Client: My target is a CoA-binding protein from the Bacteroidota/Chlorobiota group, possibly just one domain of it: MGMKDILEKVNTIAVIGFSGDSNRPSNIIGKYLSEKGYKVYGVNPNLWRKKVDDVNIVKRISKLPEKIDLFNIFRNPEFLPEVVQEIAALPYKPHAIWTQLGVINAKAKAFAEENGIKYIEDECIYLIHRNEFK

The starting design is an 80-residue minibinder: MNKEELRGLSLDELKKYFYRVVKKEVLEAGYSERQAEQYPIINADKMMKEYKEKGMSKDEFIKLVQETKKKVIEEVVLKR

Folding the sequences together gives this model.
């Protein structure tokens, strides 16, 4: 299942490392996806607001109020194993984990794939969506 | 570039300046050519959208470019 197919099938997206700063890619991408009709959550333990524009905020992955089809990850690569372990511990499997440009961690990728989770690494979800959808 | 030099640039030239500076920093941080080429695009698109929607003056746009440049570079450095 390719990147376009994933974006056609998913409805809920969690942006891990979502920023309240409108100049940061994680903020811009979260807003973009929300504008395109996805139900978007931001996960950031340091963001106290429950909502930034149309993006609903939670502090931890375990606090997401519904099943998440796609996890889009902006975290420092060294934290990826912990993040993927949290996702794999959920009572369901997402359609995919999708890490942004430069977010590369071989251990995290291997762990996700060993747990049967589709793993898109080092790809910009904005560019894929913009180029594949009008 | 200093602010006076930036004021001498067209809108398109300011966008190219942003691409050039961000691409250079991303490459220096150890990213691939592909990553460096793609990294600035979303922020550039956002800046252009804001400029048009808010009817920014050139000085306001230059400030936005410099602030955005700093934020993107900080993020790249923190990820490496």
């Amino acid at each position: 299942m390719g990147m376009k197919d994933i974006l056609e099938k998913v409805n809920t997206i969690a942006v891990i490392g979502f920023s309240g700063d409108s100049n940061r890619p994680s903020n811009i991408i979260g807003k973009y996806l929300s504008e395109k009709g996805y139900k978007v959550y931001g996960v950031n333990p340091n963001l106290w607001r429950k909502k930034v524009d149309d993006v609903n905020i939670v502090k931890r992955i375990s606090k997401l109020p519904e099943k998440i089809d796609l996890f889009n990850i902006f975290r420092n690569p060294e934290f990826l194993p912990e993040v993927v372990q949290e996702i794999a511990a959920l009572p369901y499997k997402p359609h995919a984990i999708w890490t942004q440009l430069g977010v590369i961690n071989a251990k995290a990728k291997a762990f996700a794939e060993e747990n049967g989770i589709k793993y898109i690494e080092d790809e910009c979800i904005y560019l894929i969506h913009r180029n594949e959808f009008k | 570039m200093n602010k006076e030099e930036l004021r001498g640039l067209s809108l398109d030239e300011l966008k190219k300046y942003f691409y050039r500076v961000v691409k250079k920093e991303v490459l220096e941080a150890g990213y691939s050519e592909r990553q460096a080429e793609q990294y600035p695009i979303i922020n550039a698109d956002k800046m252009m959208k804001e400029y048009k929607e808010k009817g920014m003056s050139k000085d306001e746009f230059i400030k936005l470019v410099q602030e955005t440049k700093k934020k993107v570079i900080e993020e790249v450095v923190l990820k490496r």

Where do they meet?

Consultant: Mainly along the binder's third and fourth helices. The target offers a hydrophobic patch of Pro25, Ile28, Ile29, Tyr126 and Leu127, all in helices, along with charged residues such as Arg24, Asp122, Glu123 and Arg130. All structures and binding changes here are computed, reflecting how a structure prediction rates each variant's interface, and none is measured. Each mutant is compared with the parent sequence, meaning the best design so far.

Client: What does K49A do? The binder's Lys49, in helix 3, forms a salt bridge with target Glu35.

Consultant: Predicted binding is essentially unchanged, so the parent sequence stays. Ala49 has no lasting contact with the target. The bridge probably contributes little, as is common when water competes for both charges.

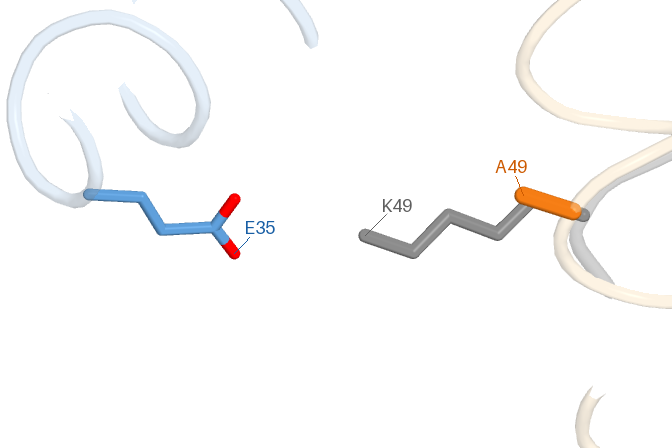
K49A beside target Glu35, with the old side chain gray, the new one orange and the target's residues blue. Each close-up shows one of several predicted models, with close polar atoms joined by dashes; the text counts only contacts that most of the models share.

Client: How about Y39R with K79N? Tyr39 in helix 3 rests against target Leu101, and Lys79 in helix 4 against target Val103.

Consultant: The pair is predicted to strengthen binding, and this mutant becomes the parent sequence. Arg39 lies against target Pro25, while Asn79 only grazes target Arg24. Binder Gln38 and Glu75 gain contacts with target Leu101 and Arg24, respectively, while binder Tyr31 and Gln35 lose theirs with target Gly102 and Asp122. The interface may settle into a better fit, but neither substitution can be credited alone.

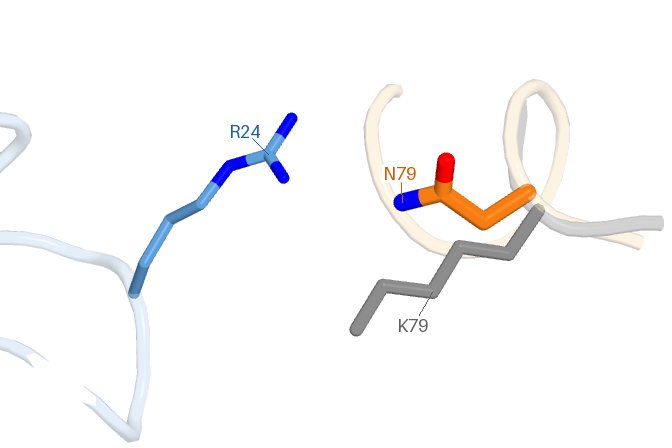
K79N near target Arg24, with the old binder laid onto the new pose.

Client: Take R34Q with D45E, both in helix 3. Arg34 forms salt bridges with target Asp122 and Glu123 and hydrogen-bonds to the Asp122 backbone. Asp45 lies against target Tyr126, hydrogen-bonds to it and pairs with target Arg130.

Consultant: Together they are expected to reduce affinity sharply, and the binder can no longer be placed reliably. Glutamine gives up the positive charge, while glutamate keeps its negative charge but holds it farther out. Either change could be responsible.

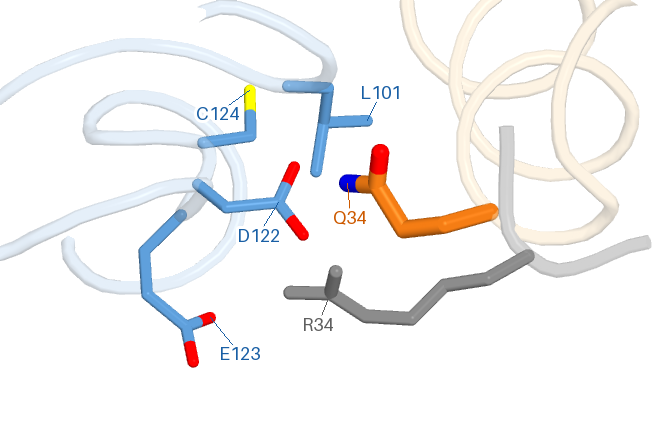
R34Q overlaid on the earlier design's pose, near target Leu101, Asp122, Glu123 and Cys124.

Client: And D45K alone, replacing that partner of target Tyr126 and Arg130?

Consultant: It is predicted to weaken binding greatly, leaving no trustworthy model of the complex. Lysine would bring a positive charge toward Arg130 and cannot accept a hydrogen bond from Tyr126, which likely explains the loss.

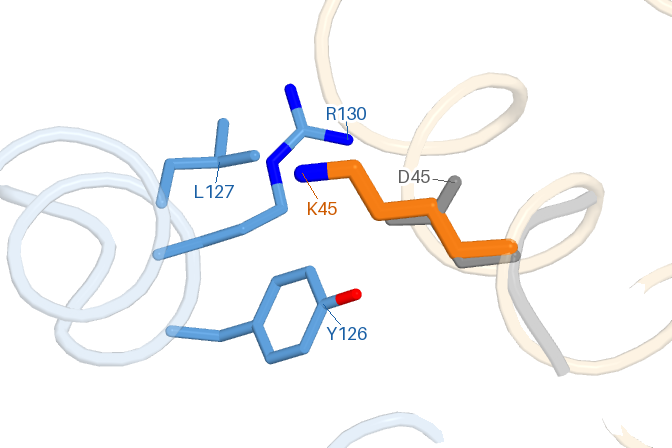
D45K overlaid on the earlier design's pose, with target Tyr126, Leu127 and Arg130.

Client: What about D45N, at the same spot facing target Tyr126 and Arg130?

Consultant: Expected affinity again falls steeply, and the binder's position is uncertain. Asparagine is about the size of aspartate and can still hydrogen-bond, but it is neutral. That suggests the negative charge itself matters here.

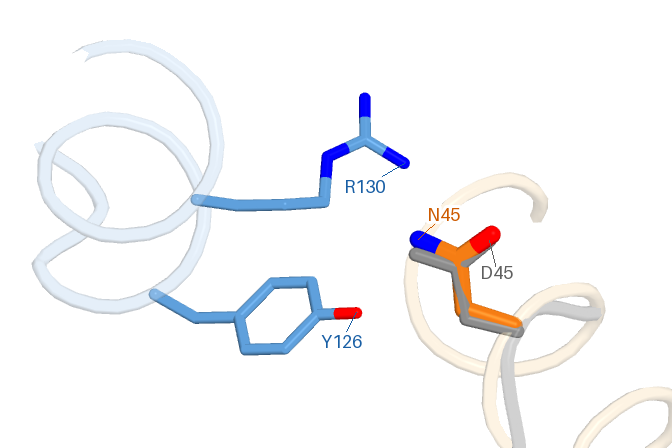
D45N overlaid on the earlier design's pose, with target Tyr126 and Arg130.

Client: Moving to helix 4, Glu75 sits against target Arg24. What does E75D do?

Consultant: It leaves predicted binding about where it was and is not kept. Asp75 holds the contact and adds a salt bridge with Arg24. Either acid seems to suit this position, and an extra modelled bridge need not bring a gain.

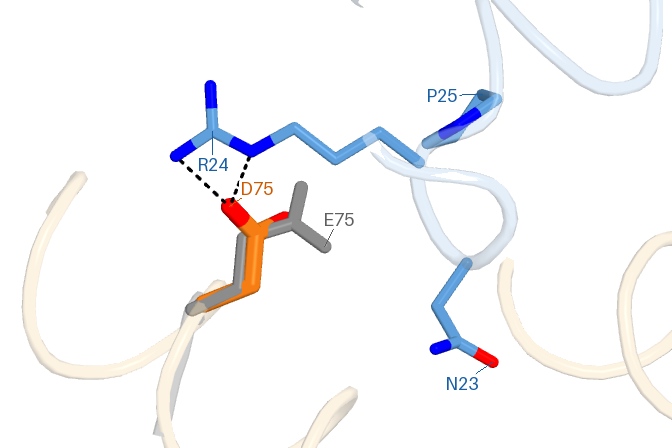
E75D beside target Asn23, Arg24 and Pro25.

Client: Consider I42N with K71A. Ile42 in helix 3 nestles against target Ile28, Ile29 and Tyr126, while Lys71 in helix 4 just brushes target Asn23.

Consultant: This mutant is predicted to weaken binding severely, with no dependable placement on the target. I suspect Asn42, since burying a polar amide among hydrophobic side chains is costly, but the pair does not separate it from Ala71.

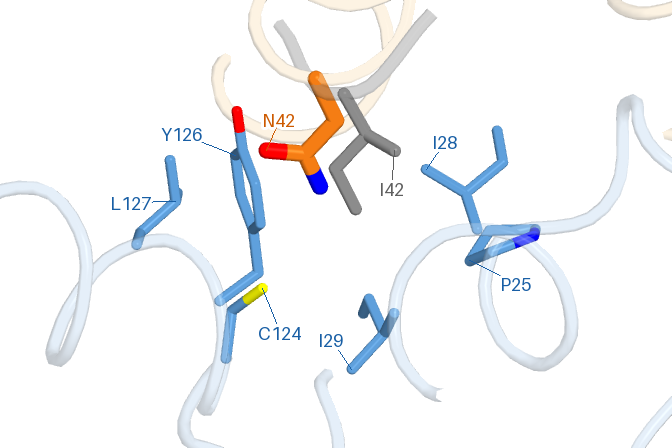
I42N overlaid on the earlier design's pose, among target Pro25, Ile28, Ile29, Cys124, Tyr126 and Leu127.

Client: What happens with R39H, where the arginine lies against target Pro25?

Consultant: It is expected to reduce affinity substantially. His39 hardly reaches Pro25. Binder Asn43 loses its hydrogen bond to the target's Asn23 backbone, and binder Lys46 leaves target Ser22. New contacts, from binder Arg34 and Gln35 to target Leu101 and from binder Gln38 to target Cys124, do not compensate. Arginine's long, flexible chain may help seat the helix in a way the shorter ring cannot.

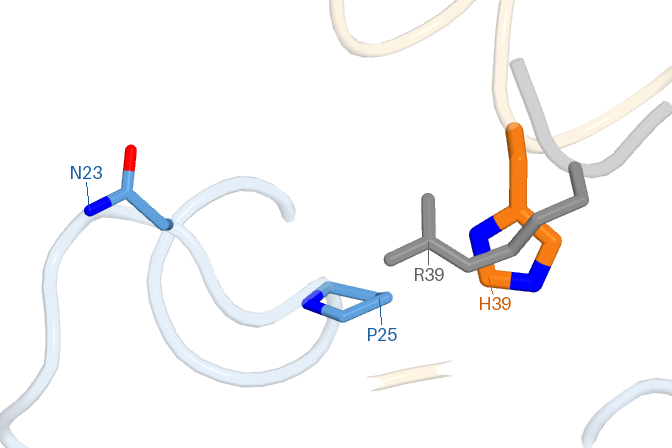
R39H near target Asn23 and Pro25.

Client: And I42V, at the position touching target Ile28, Ile29 and Tyr126?

Consultant: That substitution is predicted to strengthen binding and joins Arg39 and Asn79 in the parent sequence. Val42 retains those neighbors and also meets target Pro25. It is still branched and hydrophobic but one carbon smaller, perhaps letting the helix sit more snugly on the patch.

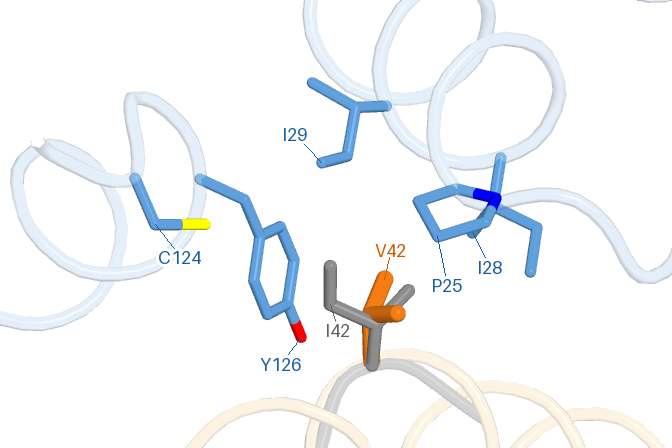
I42V among target Pro25, Ile28, Ile29, Cys124 and Tyr126.

Client: In this parent sequence, Lys71 leans on target Asn23. How does K71H compare?

Consultant: Expected affinity hardly moves, so lysine stays. His71 makes the same contact, which apparently does not depend on lysine's length or full charge.

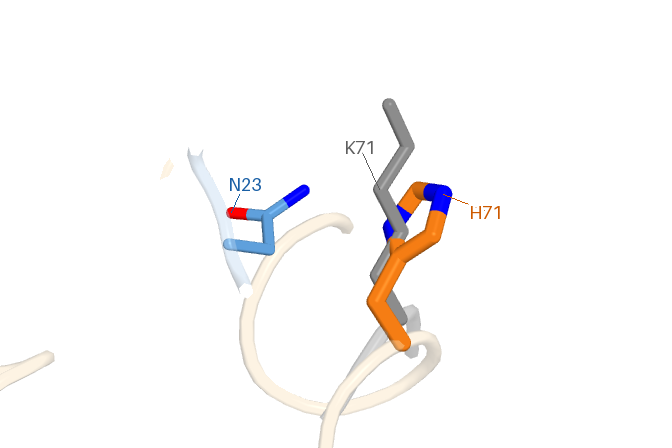
K71H beside target Asn23.

Client: Ile41 in helix 3 touches target Leu127. What about I41Y?

Consultant: It is predicted to weaken binding considerably. Tyr41 still touches Leu127, so the contacts alone do not explain the drop. A bulky ring with a polar tip may fit less well than a compact aliphatic side chain.

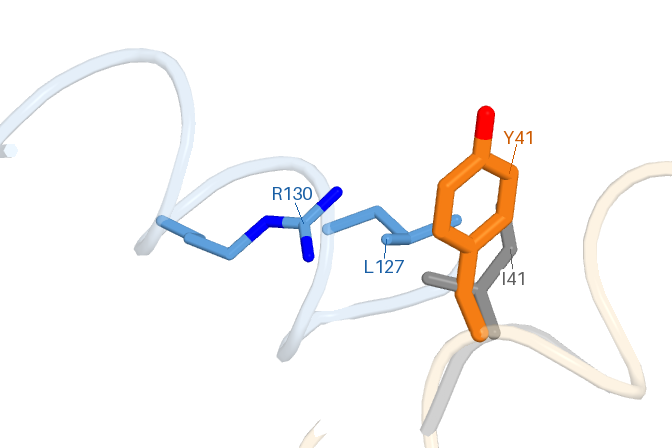
I41Y near target Leu127 and Arg130.

Client: Back to Asp45 and its bonds to target Tyr126 and Arg130: what does D45A do?

Consultant: A large loss of affinity is expected, and the predicted docking becomes unreliable. Alanine can form neither the hydrogen bond nor the salt bridge. Alongside the lysine and asparagine results, this points to the carboxylate as an anchor.

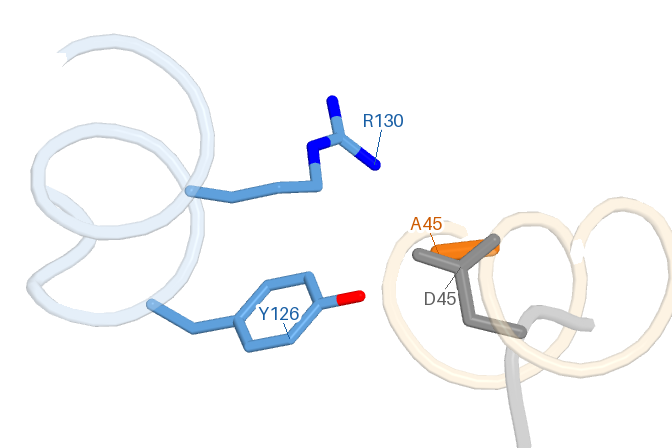
D45A overlaid on the earlier design's pose, with target Tyr126 and Arg130.

Client: And E75K, where the glutamate rests on target Arg24?

Consultant: This one is predicted to weaken binding markedly. Lys75 still touches Arg24 and gains a salt bridge with target Asp21, but it puts a positive charge next to the arginine. Repulsion probably outweighs the new bridge, consistent with both acids being tolerated.

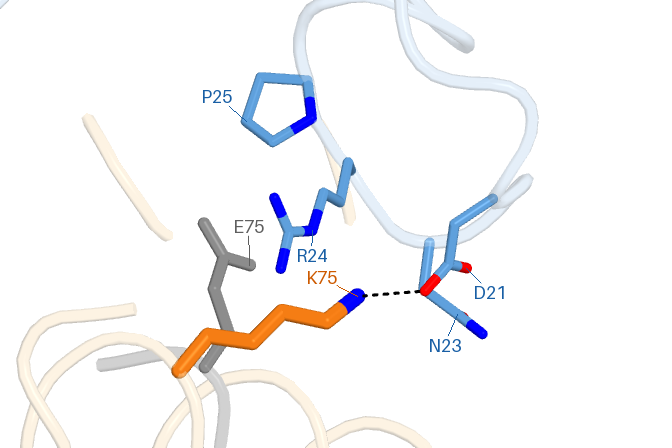
E75K near target Asp21, Asn23, Arg24 and Pro25.

Client: Suppose V42A is combined with E75D. Val42 contacts target Pro25, Ile28, Ile29 and Tyr126, and Glu75 contacts target Arg24.

Consultant: The combination is expected to reduce affinity. Ala42 holds on to Tyr126 alone, while Asp75 again touches Arg24 and forms a salt bridge with it. Since E75D made little difference in an earlier parent sequence, the likelier cause is that alanine is too small to cover the patch.

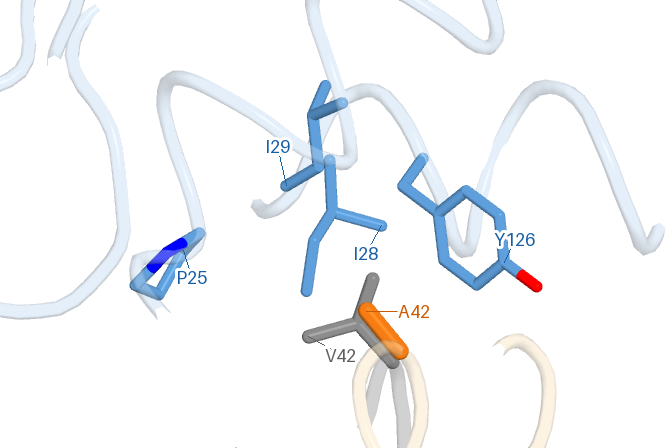
V42A with target Pro25, Ile28, Ile29 and Tyr126.

Client: What of V42A with T68K? Val42 covers that same patch, and Thr68 in helix 4 lightly touches target Asn23.

Consultant: Predicted binding weakens drastically, and no convincing arrangement of the complex emerges. Lost hydrophobic contact plausibly contributes. The drop exceeds that of the other Ala42 mutant, so Lys68 may add a penalty, though its separate effect is unknown.

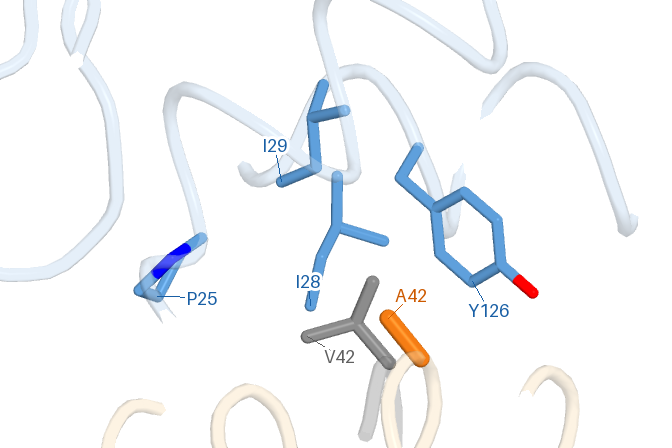
V42A overlaid on the earlier design's pose, with target Pro25, Ile28, Ile29 and Tyr126.

Client: How about K46I with K71N? Lys46 in helix 3 lies against target Ser22 and Ile28, and Lys71 against target Asn23.

Consultant: Affinity is expected to stay much the same, and the pair is not carried forward. Ile46 keeps Ile28 but loses Ser22, and Asn71 only skims Asn23. Binder Gln35 regains a hydrogen bond to target Asp122, and binder Glu75 reaches target Pro25. Neither lysine seems essential, although opposing effects could be cancelling.

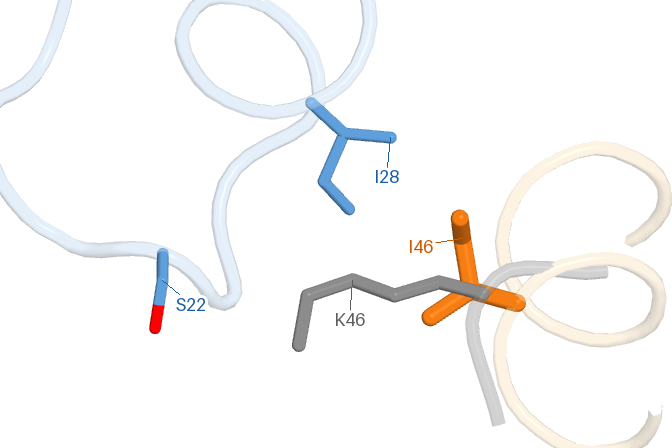
K46I near target Ser22 and Ile28.

Client: Ala44 is in helix 3 and has no steady contact with the target. What does A44G do?

Consultant: It is predicted to strengthen binding, so Gly44 enters the parent sequence. The glycine makes no lasting target contact either, but binder Tyr31 returns to target Gly102 and binder Gln35 hydrogen-bonds to target Asp122. That bond also appeared in the previous mutant without a gain, so it is not a full explanation. Glycine usually destabilizes helices, yet here losing the methyl group may allow a useful small shift.

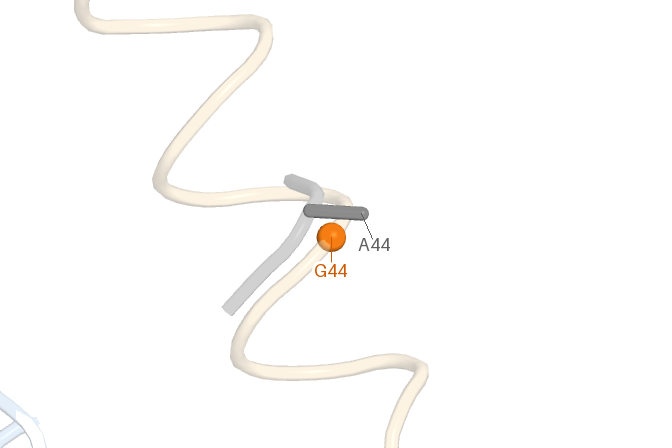
A44G, with no target residue close enough to be drawn.

Client: Tyr31, in a binder loop, now rests on target Gly102. What about Y31W?

Consultant: It is expected to reduce affinity greatly, leaving the binder's placement in doubt. Gly102 has no side chain, so the ring lies against target backbone. Tryptophan may be too bulky there, or may disturb the binder's own loop.

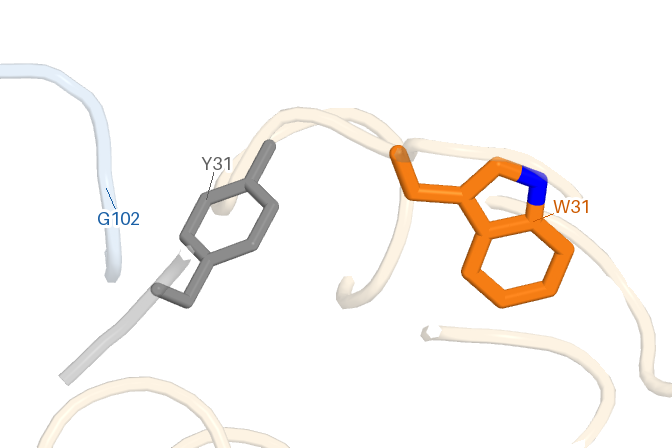
Y31W overlaid on the earlier design's pose, beside target Gly102.

Client: Which design comes out best overall?

Consultant: The one carrying Y39R, I42V, A44G and K79N. It is predicted to bind far more strongly than the starting design, with a confidently modelled interface. Its sequence is: MNKEELRGLSLDELKKYFYRVVKKEVLEAGYSERQAEQRPIVNGDKMMKEYKEKGMSKDEFIKLVQETKKKVIEEVVLNR

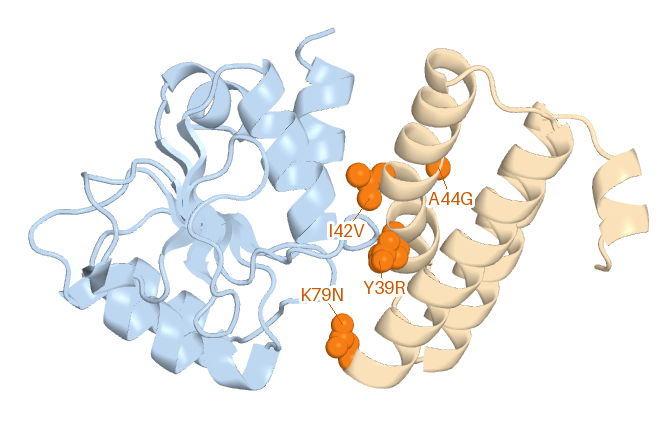
The whole final complex, with the target pale blue, the binder pale orange and the side chains that differ from the start as orange spheres.

Client: So what does this target want from a binder?

Consultant: The predictions favor an interface carried by helix 3. Binder Asp45 appears to anchor it at target Tyr126 and Arg130, and neutral or positive replacements fare very poorly. Binder position 42 needs a medium-sized hydrophobic side chain for the patch around target Pro25, Ile28 and Tyr126, with valine preferred to isoleucine. They also favor Ile41 against target Leu127, Arg39 against target Pro25, Tyr31 against target Gly102, glycine at binder position 44, and an acid at binder position 75 beside target Arg24. Keeping binder Arg34 opposite target Asp122 and Glu123 is prudent, though its role is not isolated.

Binder positions 49 and 71, and probably 46, look more forgiving. The predictions argue against tyrosine at 41, tryptophan at 31, histidine at 39 and a positive charge at 45 or 75, and, on evidence from paired substitutions only, against a tiny or polar side chain at 42.